Client: How does a nanobody grip a surface that mixes charged side chains, aromatic rings and exposed backbone? My target is a bacterial chromate resistance protein.

Target: MATWITRERPKIDRIACPWLIRRFVDPAAEFLYVPTDRVFAVAKETGATPYDIPGADPFSHDGELCTFDAFLQHYRLDDPALHRLAVIVRGADTARHDLAPEASGLHAISMGLSAIIPDDHAMLEQGMVIYDALYAWCRGDAGEVHNWTPPKAAASAEGPVNAVGQDVVEEASEESFPASDPPSHTPIARPGAPKSR

Starting nanobody: EVQLVESGGGLVQPGGSLTLSCAASGFTVSDYLIAWYRQAPGKKRELVAGIRSNGATNYMDSVKGRFTISRDNAKNSVYLQMNSLRAEDTAVYYCATDLEYGYGYIEGFYDLWGQGTLVTVSS

The two are predicted to dock like this:
């Protein structure tokens, strides 16, 4: 069990990173949000790991890279959908909305949610849903591909893609495949699968 | 045929032990993250433990120190050893995986689930 700590009033990186940790690193991870001047003191008292605050190496911004990128590098997460998501998060978090078409939308939604949800843990709870959805988008919604027989039968023939090699070149093509063709007969009918949260 | 089949559930006294099995067919279990979930009546399904393709394990705090997940590649199976059982461990236990990627703990992407095995912890 690991505890992570950052500044209160999270918006983008301080929500995206907890999502990444819970989904790909430690599903039992706990998160603390405290005033900025208390982060390192509380970390020392509790053993929590600081992130996304100056002095929280290796889990902080590095040049043009955001804290989310630092987590991917540190944990060597090769998932190609995660690397596509990282471009969106970086764009939204660093005001580089030109990096991905989703970046300005993620920024707007995150700022709006922060404005209406004063409790940081309630904000994290909403962020978990947002980033699950954005990750599904970045995967090209493989579930819809599995339920659909496309005119070109090659969509999944290669299996999982290399996380490093294709994130920039494929972004526009991959984004157009799944968005317009939801499965008509099996949206939630998978046996034993829970409904989405 | 691609499937997961759980077994080993039953009635056990508080403080007792059980071993659940998750047998995979139609795919190689060691290529995927395999997760154990449980669902008590009237409650949401919740993650219990997982084992990654590289053998690394994760546990939720409610079971850490009491449950041990393991994998036997020769039998293409995953096991959940449950010790020091408590009444709140009473649930139907499922094993599951995300056949497309097999990397993360995102329940909504898990498209292969077993049928479940009931564990009842009762005096």
């Amino acid at each position: 069990m690991a505890t992570w700590i950052t500044r209160e009033r999270p918006k983008i990186d301080r929500i995206a990173c907890p999502w990444l940790i819970r989904r790909f690193v430690d599903p039992a991870a706990e998160f603390l949000y405290v005033p900025t001047d208390r982060v390192f003191a509380v970390a020392k008292e509790t053993g929590a790991t600081p992130y996304d605050i100056p002095g929280a190496d290796p889990f902080s911004h590095d040049g043009e890279l955001c804290t989310f990128d630092a987590f991917l590098q540190h944990y060597r997460l090769d998932d190609p959908a995660l690397h596509r998501l990282a471009v969106i998060v970086r764009g939204a978090d660093t005001a580089r909305h030109d990096l991905a078409p989703e970046a300005s939308g993620l920024h707007a939604i995150s700022m709006g949610l922060s404005a209406i949800i004063p409790d940081d843990h309630a904000m994290l709870e909403q962020g978990m849903v947002i980033y699950d959805a954005l990750y599904a988008w970045c995967r090209g919604d493989a579930g819809e591909v599995h339920n659909w027989t496309p005119p070109k039968a090659a969509a999944s023939a290669e299996g999982p893609v290399n996380a490093v090699g294709q994130d920039v070149v494929e972004e526009a093509s991959e984004e157009s495949f799944p968005a317009s063709d939801p499965p008509s007969h099996t949206p939630i009918a998978r046996p034993g699968a829970p409904k989405s949260r | 045929e691609v499937q997961l089949v759980e077994s080993g559930g039953g009635l056990v006294q508080p403080g007792g032990s059980l071993t659940l099995s998750c047998a995979a067919s139609g795919f190689t279990v060691s290529d995927y993250l395999i997760a154990w979930y449980r669902q008590a009546p009237g409650k949401k399904r919740e993650l219990v433990a997982g084992i990654r393709s590289n053998g690394a394990t994760n546990y939720m705090d409610s079971v850490k120190g009491r449950f041990t997940i393991s994998r036997d590649n020769a039998k293409n199976s995953v096991y959940l050893q449950m010790n020091s059982l408590r009444a709140e461990d009473t649930a139907v236990y499922y094993c599951a995986t995300d056949l497309e990627y097999g990397y993360g703990y995102i329940e909504g992407f898990y498209d292969l689930w077993g049928q479940g095995t009931l564990v009842t912890v009762s005096s």

Consultant: It has to repay polar groups for the water they lose while covering nonpolar ones. Every structure and binding outcome here is computed from a model's assessment of the interface, not measured. Numbering is sequential along each chain, and each variant mutates the baseline, the best nanobody so far.

Client: What about serine in place of Tyr105 and glycine in place of Glu107?

Consultant: Tyr105 touches target Arg23 and Pro27 and makes a backbone-to-backbone hydrogen bond with Arg23; Glu107 has no regular partner. Predicted binding is far weaker, with no reliable pose. Lost ring packing or a floppier CDR3 could be responsible.

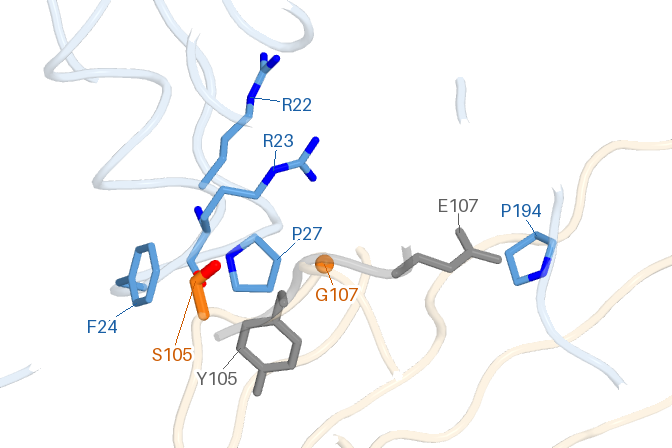
Ser105 and Gly107 overlaid on the earlier pose near target Arg23 and Pro27, with old side chains gray, new ones orange and target residues blue. Dashes in these pictures mark polar contacts in a single prediction; the text follows the consensus of the predictions, so the two can differ.

Client: Lysine in place of Asn58, with aspartate in place of Gly108?

Consultant: Asn58, in CDR2, hydrogen-bonds to the target's Val25 backbone and touches Pro27; Gly108 makes no lasting contact. This variant is far inferior by the score and cannot be placed confidently. Either mutation could be the cause.

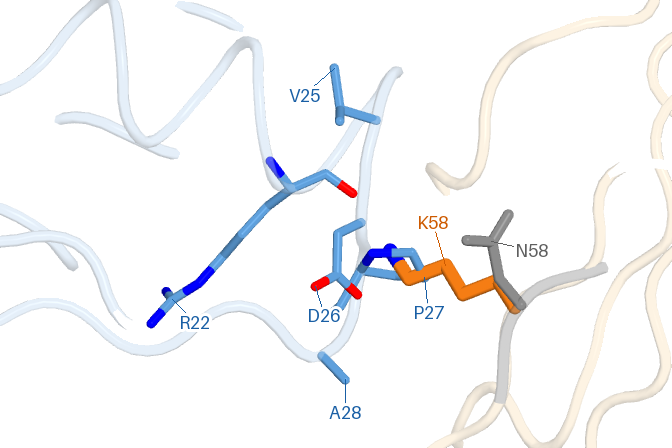
Lys58 overlaid on the earlier pose near target Val25 and Pro27.

Client: And just tyrosine in place of Asn58?

Consultant: The same contacts are at stake, and predicted binding is far weaker. Tyrosine reaches target Pro27, but the hydrogen bond disappears, the pose moves, and binder Met60 leaves target Pro27 and Ala28. A small amide probably fits this backbone better.

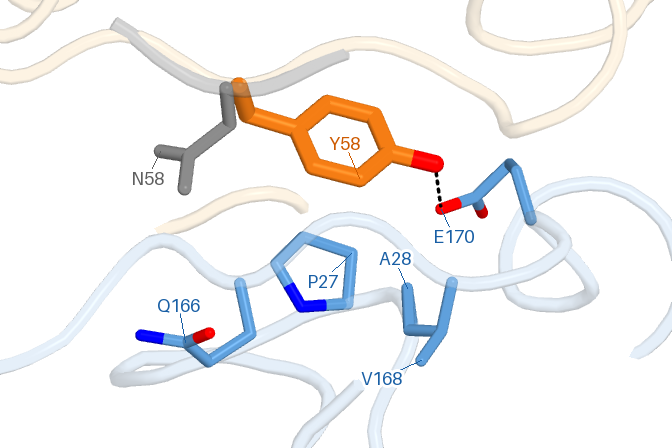
Tyr58 near target Pro27 and Ala28, with the old binder overlaid on the new pose.

Client: Serine in place of Tyr103, plus leucine in place of Ile106?

Consultant: Tyr103 rests against target Phe24 and Asp79, and Ile106 against target Arg23, Phe24 and Tyr135. The variant is expected to be a much weaker binder. No dependable pose emerges; packing around Phe24 may suffer from either mutation.

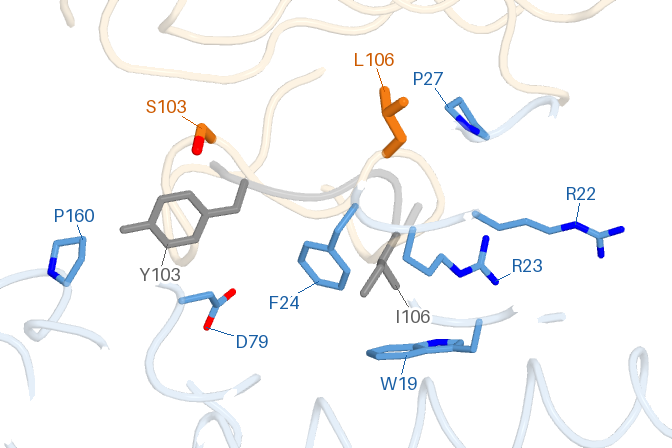
Ser103 and Leu106 overlaid on the earlier pose near target Arg23, Phe24 and Asp79.

Client: Phenylalanine in place of Tyr105?

Consultant: That tyrosine meets target Arg23 and Pro27. Predicted binding is about unchanged, so the starting baseline stays. The packing and backbone bond survive a shift in pose, suggesting the hydroxyl adds little.

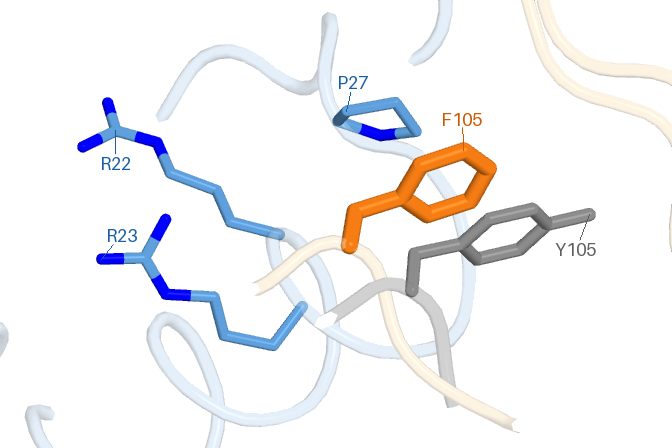
Phenylalanine in place of Tyr105, near target Arg23 and Pro27.

Client: Lysine in place of Ala56 and serine in place of Tyr101?

Consultant: Ala56 has no consistent contact, while Tyr101 lies against target Ala81 and Arg139. The pair is superior by the score and becomes the baseline. The nanobody repositions, with Lys56 grazing target Val25 and Ser101 grazing target Asp79, Tyr135 and Arg139. Such faint contacts do not explain the gain.

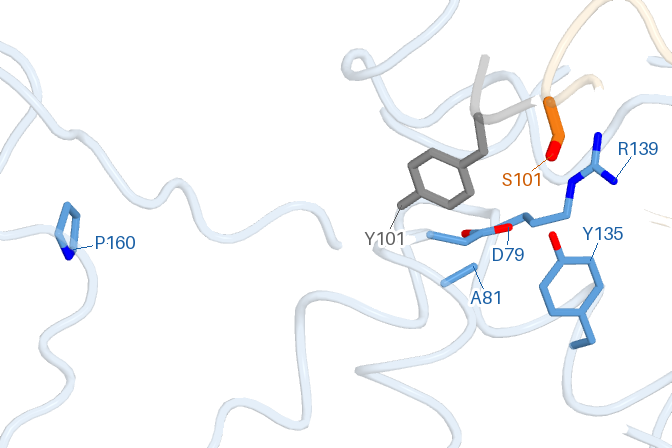
Serine in place of Tyr101, near target Asp79, Ala81, Tyr135 and Arg139.

Client: What does leucine in place of Phe109 do?

Consultant: Phe109 covers target Tyr135, Ala136 and Arg139. Predicted binding is stronger, and leucine is carried forward. It keeps the Tyr135 and Arg139 contacts, while the adjusted pose brings binder Ile106 against target Asp132. A smaller hydrophobe may let the loop settle better on this helix.

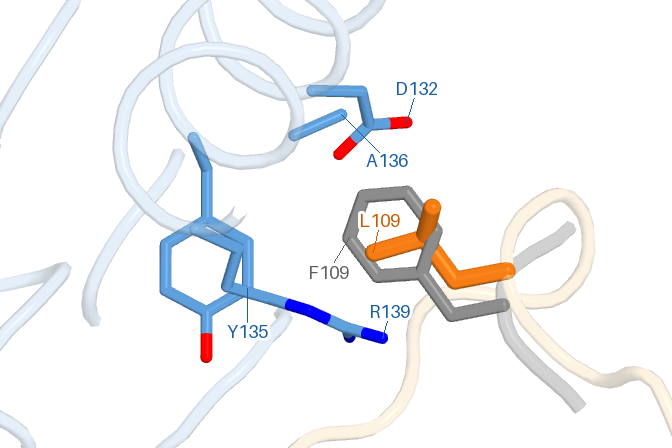
Leucine in place of Phe109, near target Asp132, Tyr135 and Arg139.

Client: Arginine in place of Glu100, together with glutamate in place of Tyr103?

Consultant: Glu100 lies against target Arg139 and forms a salt bridge with it; Tyr103 touches target Phe24 and Asp79. This variant is expected to be a stronger binder, and both mutations join the baseline. In a shifted pose, Arg100 bridges to target Asp141 and touches Arg139 despite their like charges. Glu103 only brushes target Arg23 and Phe24, and binder Tyr105 trades its Arg23 packing for another hydrogen bond. The new bridge may help, but neither mutation is isolated.

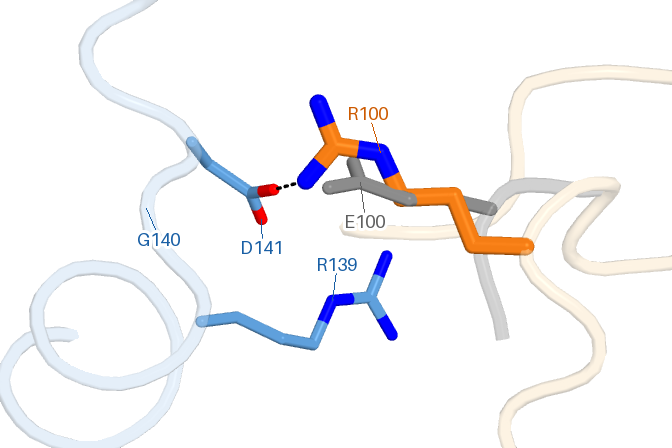
Arginine in place of Glu100, near target Arg139 and Asp141.

Client: Aspartate in place of Leu109?

Consultant: Leu109 now sits on target Tyr135. Predicted binding is much weaker, without a trustworthy pose. Stripping water from a carboxylate against that ring is probably costly, even with target Arg139 nearby.

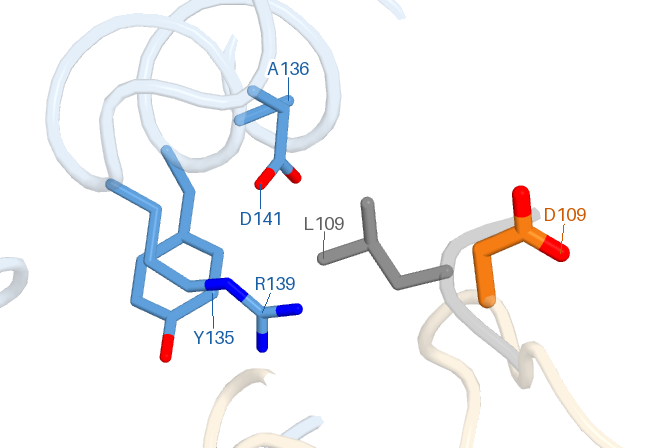
Asp109 overlaid on the earlier pose near target Tyr135 and Arg139.

Client: Tyrosine in place of Arg100 and aspartate in place of Tyr105?

Consultant: Arg100 engages target Arg139 and Asp141, and Tyr105 engages target Arg23 and Pro27. By the score this is far inferior, and its placement is uncertain. Losing the salt bridge, the ring on Pro27, or both could explain it.

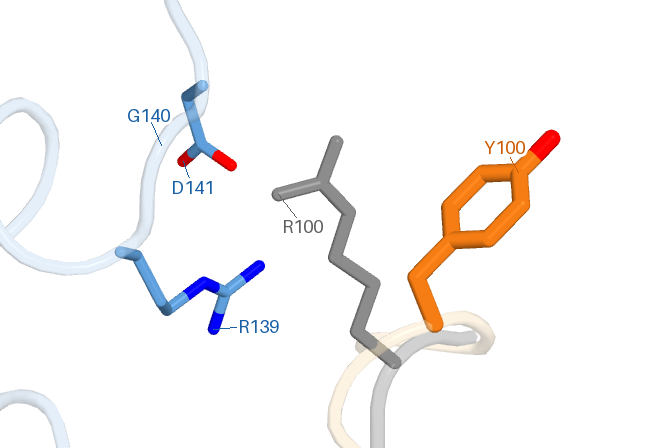
Tyr100 overlaid on the earlier pose near target Arg139 and Asp141.

Client: Tryptophan in place of Arg52, with histidine in place of Leu109?

Consultant: Arg52 touches target Phe24 and hydrogen-bonds to its backbone; Leu109 contacts target Tyr135. A much weaker binder is expected, with no convincing pose. Tryptophan may miss the backbone, or histidine may be too polar.

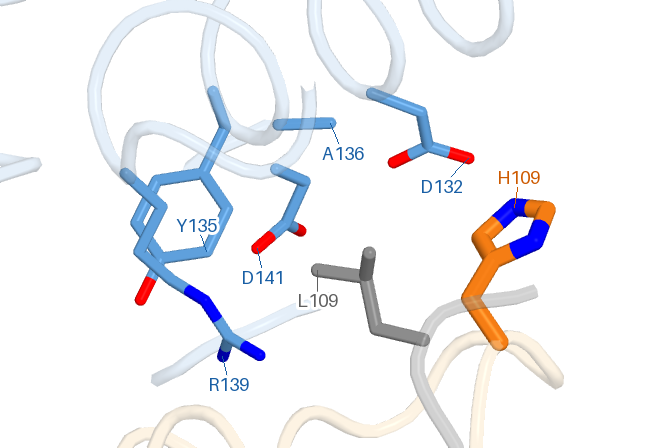
His109 overlaid on the earlier pose near target Tyr135 and Ala136.

Client: Phenylalanine in place of both Tyr105 and Ile106?

Consultant: Tyr105 holds target Arg23 and Pro27, while Ile106 nestles among target Arg23, Phe24, Asp132 and Tyr135. Predicted binding is far weaker. Phe105 swaps the extra Arg23 hydrogen bond for packing. Phe106 and binder Arg52 both lose their packing against Phe24, though Arg52 gains a bond to the target's Val25 backbone. Phe105 is neutral on the starting baseline, so bulk at 106 is the likelier cause.

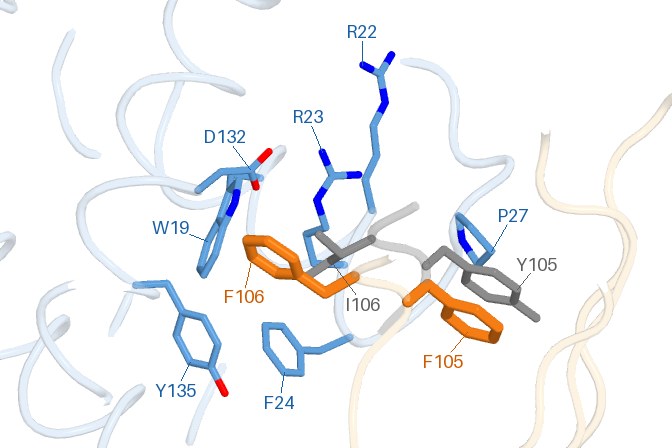
Phenylalanine at binder positions 105 and 106, near target Arg23, Phe24, Pro27 and Tyr135.

Client: Tyrosine in place of Asp98 and asparagine in place of Leu109?

Consultant: Asp98 forms a salt bridge with target Arg139, and Leu109 leans on target Tyr135. The variant is far inferior by the score, its pose unresolved. It removes both a charge pair and a hydrophobe, and either loss may matter.

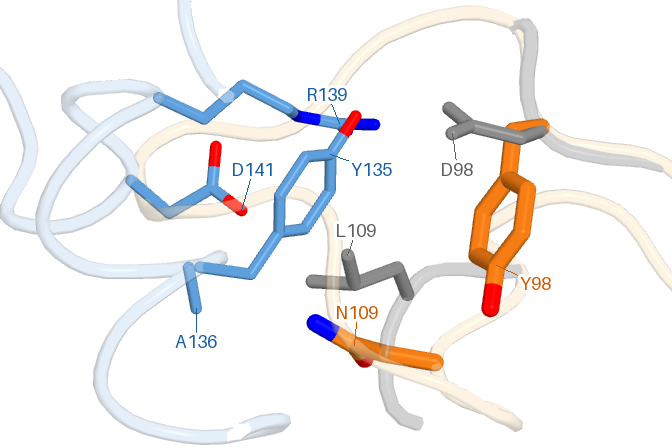
Tyr98 and Asn109 overlaid on the earlier pose near target Tyr135 and Arg139.

Client: Lysine in place of Glu103?

Consultant: Glu103 only skims target Arg23 and Phe24. Predicted binding is weaker. Lysine gains a salt bridge with target Asp78, and binder Tyr105 regains its Arg23 packing, so the contacts leave the decline unexplained.

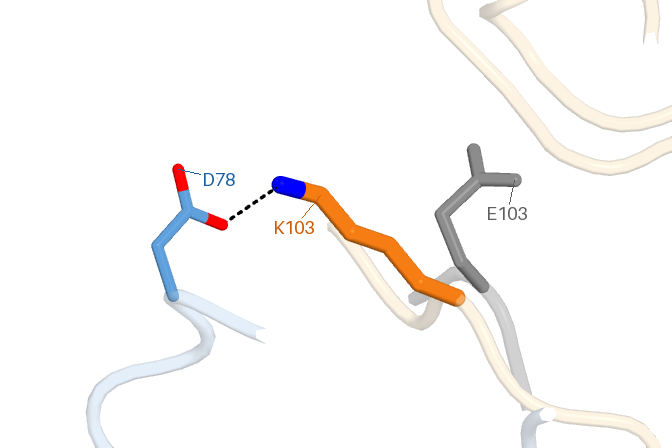
Lysine in place of Glu103, near target Asp78.

Client: Leucine in place of Arg52?

Consultant: Arg52 lies against target Phe24 and bonds to its backbone. The variant is expected to be a far weaker binder. Leucine finds no stable partner, and the pose moves: binder Met60 leaves target Pro27, binder Arg100 stops packing against target Arg139, and binder Tyr105 loses its extra hydrogen bond. Arginine's reach and hydrogen bonding probably anchor the wider interface.

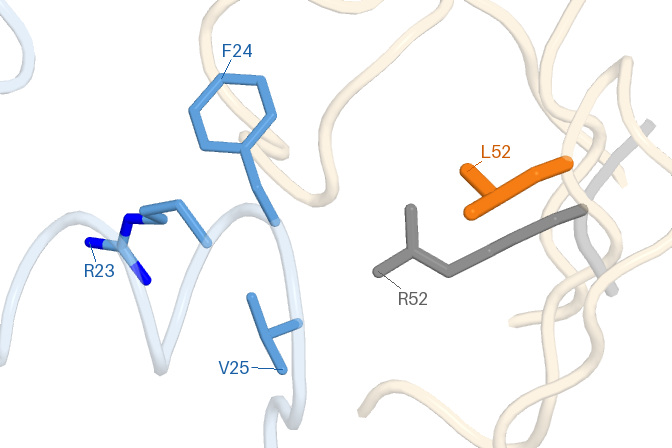
Leucine in place of Arg52, near target Arg23, Phe24 and Val25.

Client: Which design is best overall?

Consultant: The one carrying Lys56, Arg100, Ser101, Glu103 and Leu109. Its modelled interface is confident, and predicted binding is far stronger than at the start.

Final nanobody: EVQLVESGGGLVQPGGSLTLSCAASGFTVSDYLIAWYRQAPGKKRELVAGIRSNGKTNYMDSVKGRFTISRDNAKNSVYLQMNSLRAEDTAVYYCATDLRSGEGYIEGLYDLWGQGTLVTVSS

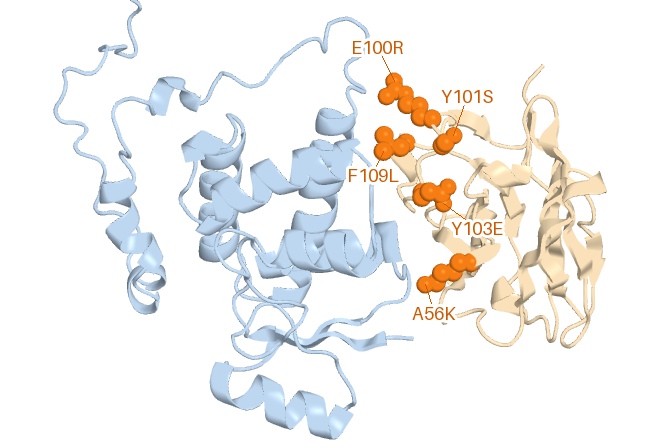
The final complex, with the target pale blue, the binder pale orange and side chains that differ from the start as orange spheres.

Client: So what does this target want?

Consultant: The predictions favor hydrogen-bond donors, binder Arg52 and Asn58, facing the target backbone at Phe24 and Val25. Target Pro27 is covered by framework Leu47 and Met60 and an aromatic ring at binder 105, whose backbone pairs with target Arg23. Medium-sized aliphatic side chains, binder Ile106 and Leu109, suit the patch around target Tyr135, while binder Asp98 and Arg100 complement target Arg139 and Asp141. The predictions argue against hydrophobic replacements at binder 52, larger residues at 58 or probably 106, polar ones at 109, and lysine at 103, despite its added salt bridge.